Biochemist: An isoleucine on a loop of the target, a BrnT family toxin from bacteria, lies against several side chains of our starting nanobody.

The target sequence is: MFPSEEFDWDAGNRNKNWDKHGVSDKEAEQVFTNIPLVTSKDVKHSTAEKRYKCLGQTQQGRLLFVSFTIRNNKIRVISARDQDKKERSMYGKEIKKTS

The starting binder is: QVQLQESGGGLVQAGGSLRLSCAGSGRLSDLSLIAWFRQAPGKEREFVSSIRVSNDYKVYRDSVKGRFTIARDNAANAVYLQMNSLKPEDTAVYYCAAYSFRDFENYWGQGTQVTVSS

The two are predicted to dock like this:
Amino acid sequence: MFPSEEFDWDAGNRNKNWDKHGVSDKEAEQVFTNIPLVTSKDVKHSTAEKRYKCLGQTQQGRLLFVSFTIRNNKIRVISARDQDKKERSMYGKEIKKTS
Amino acid sequence: QVQLQESGGGLVQAGGSLRLSCAGSGRLSDLSLIAWFRQAPGKEREFVSSIRVSNDYKVYRDSVKGRFTIARDNAANAVYLQMNSLKPEDTAVYYCAAYSFRDFENYWGQGTQVTVSS
Repeated sequence: MFPSEEFDWDAGNRNKNWDKHGVSDKEAEQVFTNIPLVTSKDVKHSTAEKRYKCLGQTQQGRLLFVSFTIRNNKIRVISARDQDKKERSMYGKEIKKTS
Repeated sequence: QVQLQESGGGLVQAGGSLRLSCAGSGRLSDLSLIAWFRQAPGKEREFVSSIRVSNDYKVYRDSVKGRFTIARDNAANAVYLQMNSLKPEDTAVYYCAAYSFRDFENYWGQGTQVTVSS
């Protein structure tokens, strides 16, 4: 079953990434509606609850890293921040990739 | 693994219309996001439009809003980009792209050339 593209926001994660990284909750959500996404499992932190990492972009082209989990078939954003230099390089290769 | 193939490109005069199609070797309804990108000579590939498979939510690049329409046809197993009121600035190779949460993979087509003459 696919994870739902609905989001799990509550007091524990709402506005947290704005406060820490200047990334709004809406910007974090936009990553999951824009191609490409470079997604991987976060095996180190996937003990009791599976965690994932993705690289993507907002509607305005802002390049973000987002870590998330799936709860009750909804996407729960854990962290969202600007991509670092290595991440931008890796993400740029995916945009320019020919299959 | 899904293979994507674009069609419908060609030469058209400014003000004209074209409809691009994207077909898949597997069911497109099993994907999460399907999109169109374009790349003009000497420029970076840029987003044009996307559709979310689960609810048909559509996004457009500002410069194509009101002129281009993305749509899915599950019976034909295709996604379309209807391009109206074409401008020379729309000249590019157009690529179909998709993403799936099932396998965390992005898929790209080979591209179809659209040329808009003045």

What surrounds that isoleucine?

Structural biologist: It is the target's Ile35, between a helix bearing Phe32 and Thr33 and a strand bearing Thr39. The binder also reaches the target's Glu5 and Glu94. Numbering runs sequentially along each chain, without an antibody scheme. All structures here, and the effects of every substitution, are computed rather than measured.

Biochemist: Take the starting binder as the reference. Its Phe101, in CDR3, rests against the target's Phe32. Does Phe101 to Trp weaken or strengthen the grip?

Structural biologist: It strengthens the predicted grip, and this mutant becomes the reference. Trp keeps the target's Phe32 and adds Phe2, Leu37, Thr39 and Phe68. The larger ring probably fills a mostly hydrophobic hollow that Phe only partly covers.

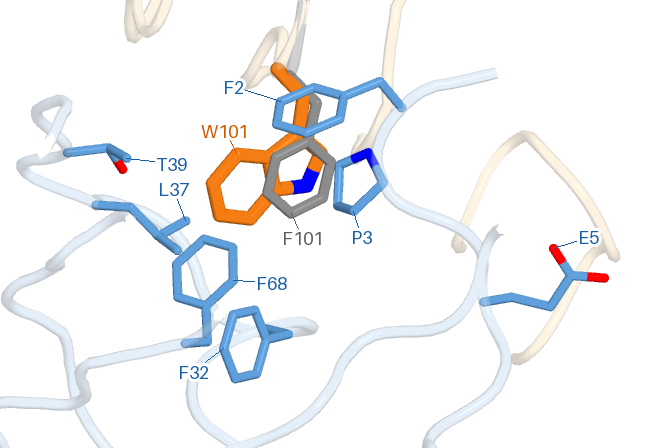
Phe101 to Trp near the target's Phe2, Phe32, Leu37 and Phe68, with the old side chain gray, the new one orange and target residues blue. The close-ups each come from a single predicted structure, whose polar contacts are dashed; the text goes by what most predictions agree on, which may be fewer bonds.

Biochemist: Val53, in CDR2, makes no consistent contact with the target. Is Val53 to Arg enhancing, neutral or detrimental?

Structural biologist: Detrimental, in the prediction. Arg finds no lasting partner either, and the binder sits differently. The contacts don't explain the loss.

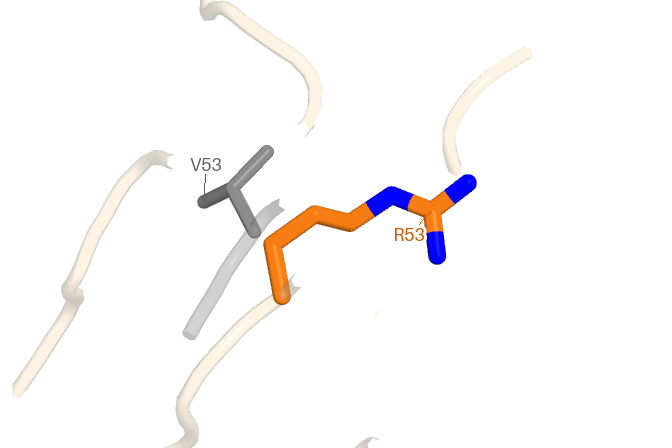
Val53 to Arg, with no target residue near enough to draw.

Biochemist: Asn106, in CDR3, touches the target's Pro36 and Glu94, and hydrogen-bonds to Glu94 and the Leu37 backbone. How does Asn106 to Gln change binding?

Structural biologist: It erodes predicted binding severely, leaving no reliable placement for the binder. Gln keeps the amide, but its extra carbon may carry that group past its partners.

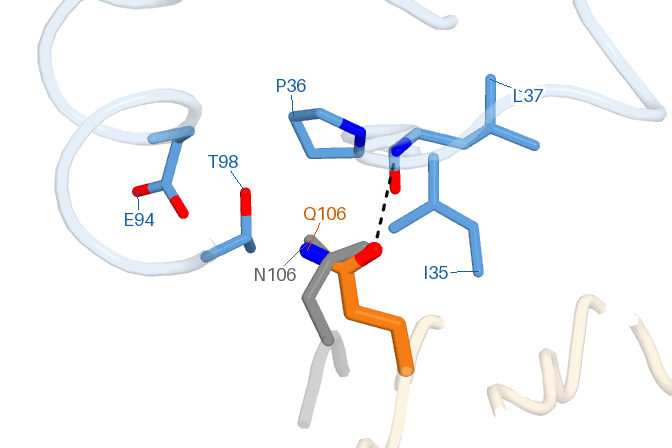
Asn106 to Gln beside the target's Pro36, Leu37 and Glu94.

Biochemist: Leu33, in CDR1, lies against the target's Thr33 and Ile35. How would Leu33 to Phe change the interaction?

Structural biologist: It would be expected to weaken it. The ring adds the target's Phe32, and the binder's Phe37 gains the target's Pro36, but the binder's Ala97 loses the target's Ile35. Extra bulk may disturb the fit around that isoleucine.

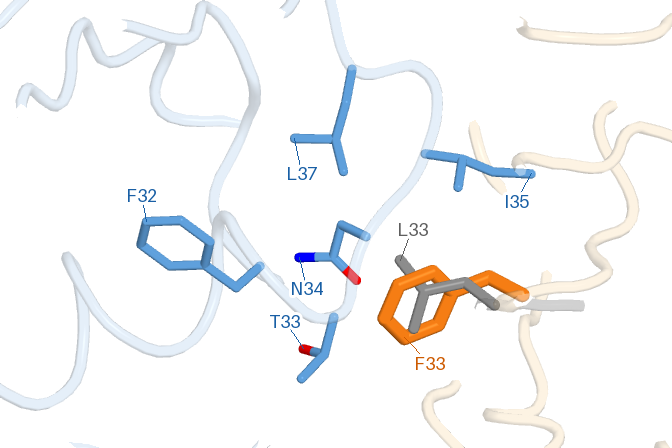
Leu33 to Phe near the target's Phe32, Thr33 and Ile35.

Biochemist: Ser32, also in CDR1, has no regular partner on the target. Tell me what Ser32 to Lys does to affinity.

Structural biologist: It lowers predicted affinity sharply, and the binder can't be placed with confidence. A long, positive side chain may be hard to accommodate here, though no lost Ser contact accounts for it.

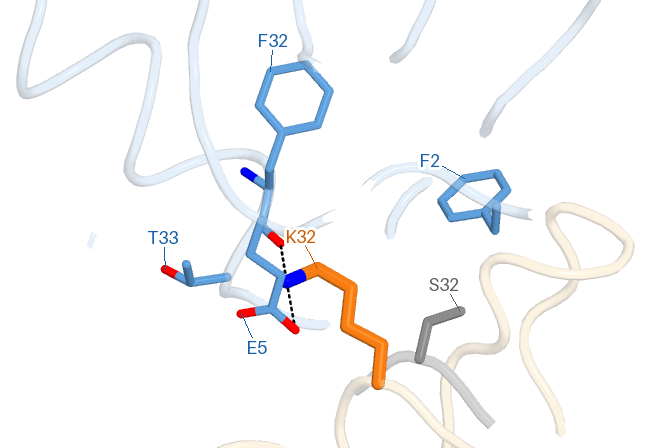
Ser32 to Lys near the target's Phe2, Glu5 and Phe32.

Biochemist: Back to Asn106, with its hydrogen bonds to the target's Leu37 and Glu94. Is the Asn106 to Val mutant worth pursuing?

Structural biologist: No, it is predicted to bind worse. Val touches only the target's Ile35, and the binder moves, its Arg52, Ala97 and Tyr99 losing packing against the target's Glu5, Ile35 and Leu37, respectively. A nonpolar side chain can't replace those hydrogen bonds, which likely hold the loop in position.

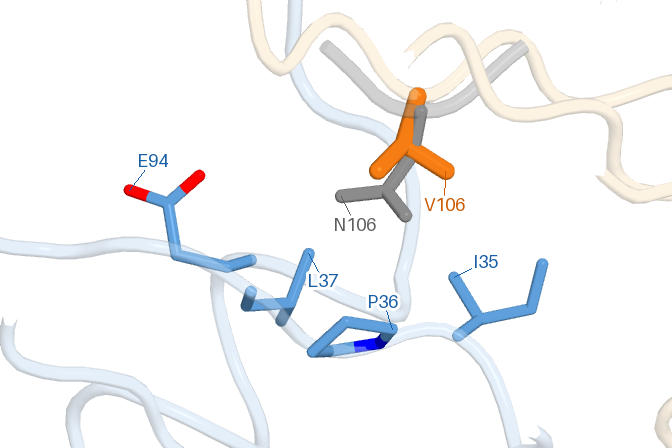
Asn106 to Val beside the target's Ile35, Leu37 and Glu94.

Biochemist: Tyr57, in CDR2, doesn't consistently reach the target. Does Tyr57 to Lys loosen or tighten the grip?

Structural biologist: Neither, the modelled grip is essentially unchanged, so Tyr stays. Lys also lacks a partner, which probably explains the tolerance. The binder's framework Arg45 gains a hydrogen bond to the target's Thr98, without evident benefit.

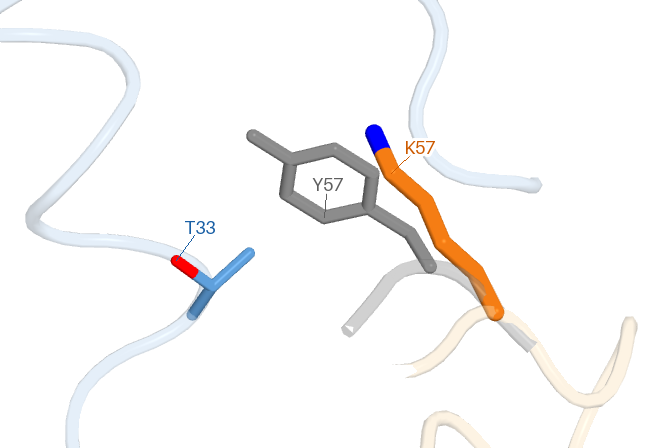
Tyr57 to Lys near the target's Thr33.

Biochemist: Ser50, in CDR2, only grazes the target's Thr33. How would you classify Ser50 to Asn?

Structural biologist: As enhancing, by prediction, and Asn50 joins Trp101 in the reference. It hydrogen-bonds to the backbone of the target's Thr33, plausibly because the longer side chain bridges the gap more easily in this arrangement.

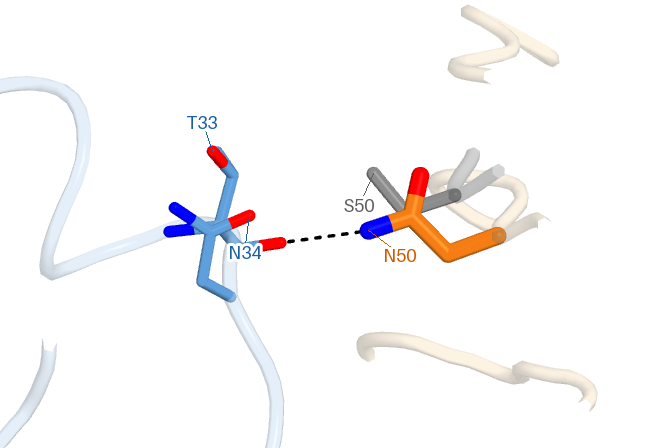
Ser50 to Asn beside the target's Thr33 and Asn34.

Biochemist: The reference still has Asn106 bridging the target's Leu37 backbone and Glu94. Briefly, what does Asn106 to Phe do to binding?

Structural biologist: It erodes computed binding badly, and no convincing complex emerges. The ring can't make those hydrogen bonds and may also crowd the site.

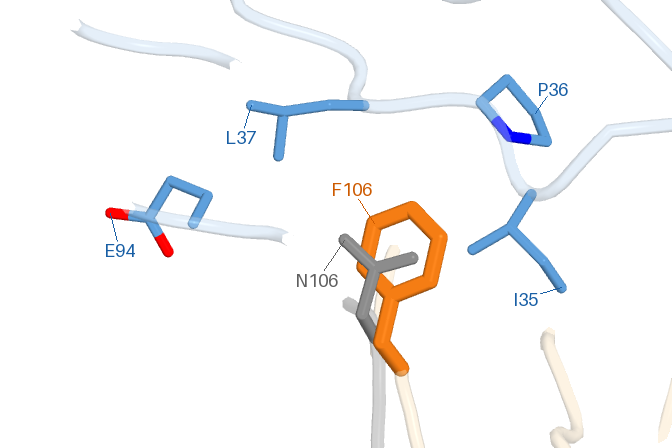
Asn106 to Phe beside the target's Pro36, Leu37 and Glu94.

Biochemist: And how would Asn106 to Ser, a small polar residue facing those same partners, change the interaction?

Structural biologist: It would weaken it greatly in the prediction, again without a dependable binding position. Ser is probably too short to span both partners. Taken with Gln, Val and Phe, this suggests that length and hydrogen bonding both matter.

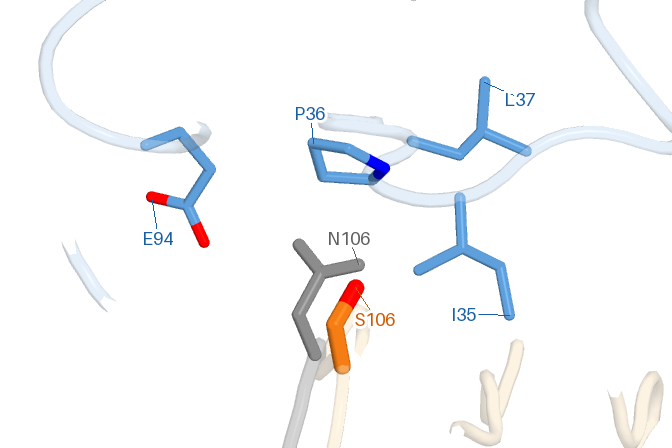
Asn106 to Ser beside the target's Pro36, Leu37 and Glu94.

Biochemist: Leu33 still contacts the target's Thr33 and Ile35. What does Leu33 to Pro do to affinity?

Structural biologist: It raises predicted affinity, and Pro33 enters the reference. Pro keeps both contacts and adds the target's Phe32 and Leu37. In CDR2, Asn50 gains a hydrogen bond to the target's Asn34, Arg52 meets its Thr33, and the Ser54 backbone bonds to its Glu5. In CDR3, Tyr99, Phe104 and Asn106 lose packing against the target's Ile35, Phe2 and Glu94, respectively. A compact, rigid ring may let the binder settle closer than Leu or Phe allows.

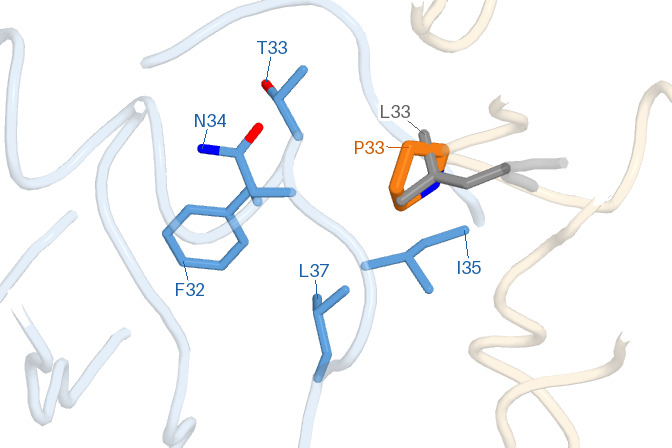
Leu33 to Pro near the target's Phe32, Thr33, Ile35 and Leu37.

Biochemist: Tyr57 now leans on the target's Glu5. Is Tyr57 to Phe worth pursuing?

Structural biologist: Not for binding, which is predicted to be about the same, so the reference stands. Phe lies against the target's Thr33 instead, suggesting that the hydroxyl contributes little.

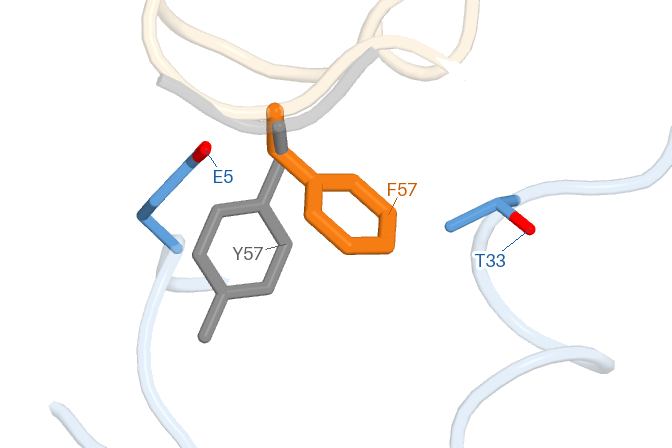
Tyr57 to Phe near the target's Glu5 and Thr33.

Biochemist: Tyr99, in CDR3, touches the target's Leu37 and hydrogen-bonds to its Thr39. Does Tyr99 to Val weaken or strengthen the grip?

Structural biologist: It weakens the predicted grip considerably. Val touches the target's Ile35 and Leu37, but the hydrogen bond is gone. The binder's Tyr57 gains the target's Thr33, while Pro33, Trp101 and Phe104 lose the target's Leu37, Thr39 and Ser40, respectively. Tyr's reach and hydroxyl probably anchor CDR3 to that strand.

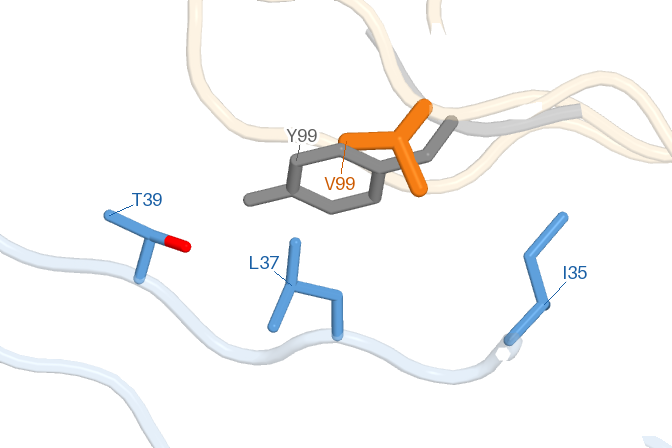
Tyr99 to Val beside the target's Ile35, Leu37 and Thr39.

Biochemist: Asp56, in CDR2, sits near the target's Glu5, which is also negative. Is Asp56 to Glu enhancing, neutral or detrimental?

Structural biologist: Neutral, as computed, and Asp stays. Glu makes no persistent contact, but the binder's Ser54 loses its backbone hydrogen bond to the target's Glu5. That may offset any relief from repulsion.

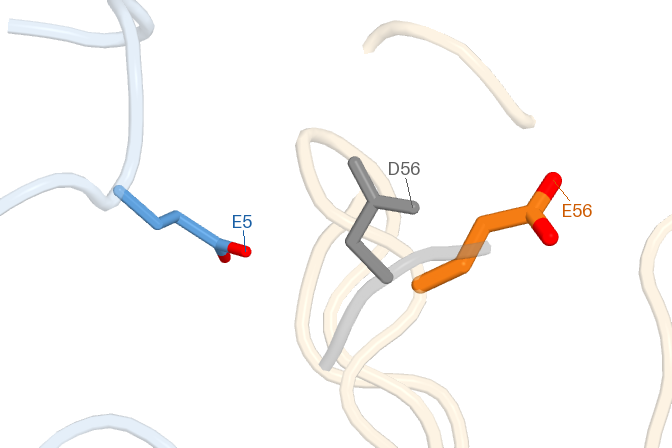
Asp56 to Glu near the target's Glu5.

Biochemist: Ser54, in the same loop, hydrogen-bonds to the target's Glu5 through both backbone and side chain. How does Ser54 to Lys change binding?

Structural biologist: It leaves predicted binding about as is, so Ser remains. Lys keeps the backbone bond and lies along the target's Ser4 and Glu5, while the binder's Asn55 bonds to that glutamate's backbone. No salt bridge appears, and the new contacts may merely replace the lost hydroxyl bond.

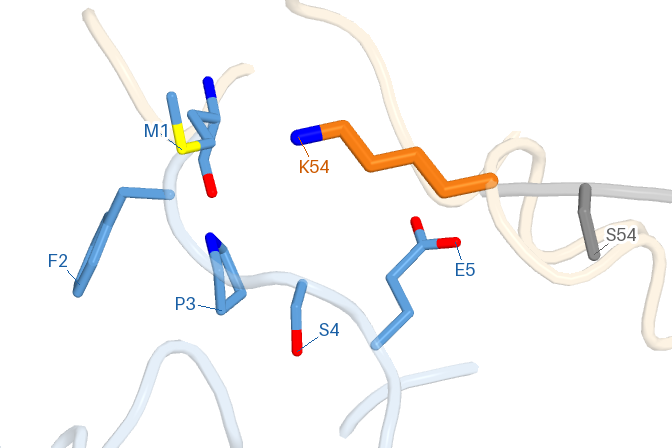
Ser54 to Lys beside the target's Ser4 and Glu5.

Biochemist: Phe104, in CDR3, covers the target's Thr39, Ser40 and Tyr52. How would Phe104 to Gly change the interaction?

Structural biologist: It would weaken the modelled interaction. Gly holds none of those contacts, so the likely cost is an uncovered patch of strand, perhaps with a floppier loop.

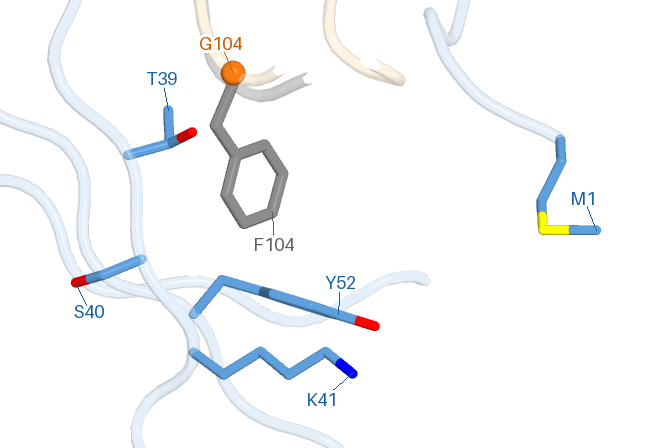
Phe104 to Gly near the target's Thr39, Ser40 and Tyr52.

Biochemist: Consider Ser32 to Asp, Asn50 to Ser, Val53 to Arg and Tyr57 to Phe together. In the reference, Ser32 touches the target's Pro3, and Asn50 hydrogen-bonds to its Thr33 backbone and Asn34. Val53 lies along the target's Pro3, Ser4 and Glu5, with a backbone bond to Glu5, which Tyr57 also touches. What does the combination do to affinity?

Structural biologist: It raises predicted affinity, and all four substitutions are kept. Asp32 brushes the target's Pro3 and Phe32, Ser50 retains the bond to its Thr33 backbone, and Phe57 skims its Glu5. Arg53 contacts the target's Met1 and Glu5, keeps the backbone bond and adds a hydrogen bond to the Pro3 backbone. The binder's Arg52 gains a bond to the target's Phe32 backbone and Val59 meets its Thr33, while Pro33 loses the target's Leu37.

No single substitution can take the credit. Arg53 alone lowered predicted binding earlier, when that position was out of contact, so its effect may depend on how CDR2 sits.

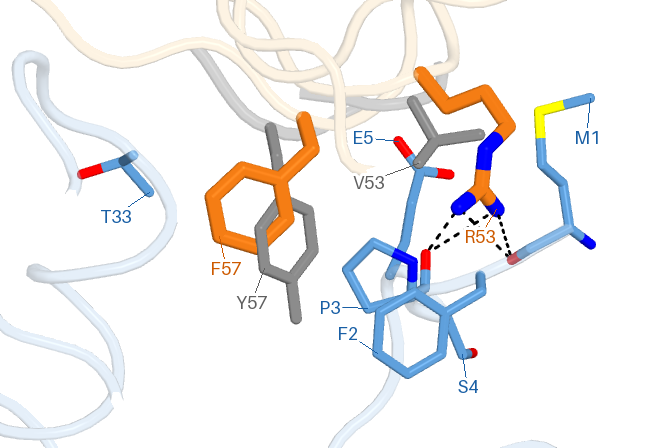
Val53 to Arg and Tyr57 to Phe near the target's Met1, Pro3, Glu5 and Thr33.

Biochemist: Which design is best overall?

Structural biologist: That combined mutant, with a confidently modelled interface and far better predicted binding than the start. It carries Asp32, Pro33, Arg53, Phe57 and Trp101, with position 50 back to Ser.

Its sequence is: QVQLQESGGGLVQAGGSLRLSCAGSGRLSDLDPIAWFRQAPGKEREFVSSIRRSNDFKVYRDSVKGRFTIARDNAANAVYLQMNSLKPEDTAVYYCAAYSWRDFENYWGQGTQVTVSS

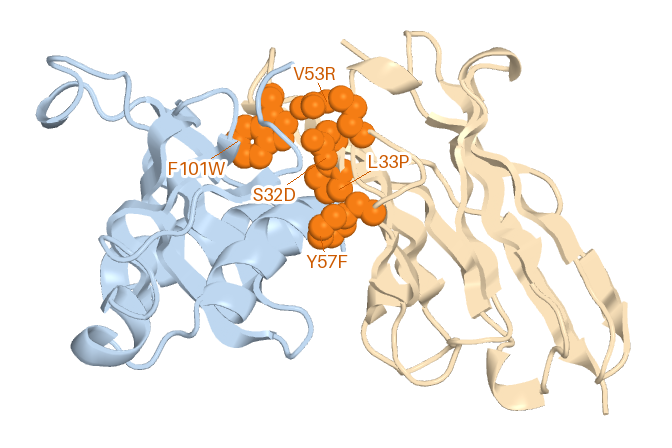
The final complex, with the target pale blue, the binder pale orange and side chains that differ from the start as orange spheres.

Biochemist: So what does this target want from a binder?

Structural biologist: The predictions favor an interface carried largely by CDR3: a large aromatic Trp101 among the target's Phe2, Phe32, Leu37 and Phe68, Tyr99 hydrogen-bonding to its Thr39, and Phe104 covering its strands. Asn106 appears to have just the length and polarity to join the target's Leu37 backbone and Glu94.

They also favor compact Pro33 against the target's Thr33 and Ile35, a small polar residue at binder position 50 for the Thr33 backbone, and CDR2 hydrogen bonds to the target's N-terminal segment. Binder positions 54, 56 and 57 tolerate the substitutions tried. The predictions argue against replacing Asn106, shrinking Tyr99 or Phe104, or placing Phe at 33 or Lys at 32, and they support Arg53 only alongside the other changes.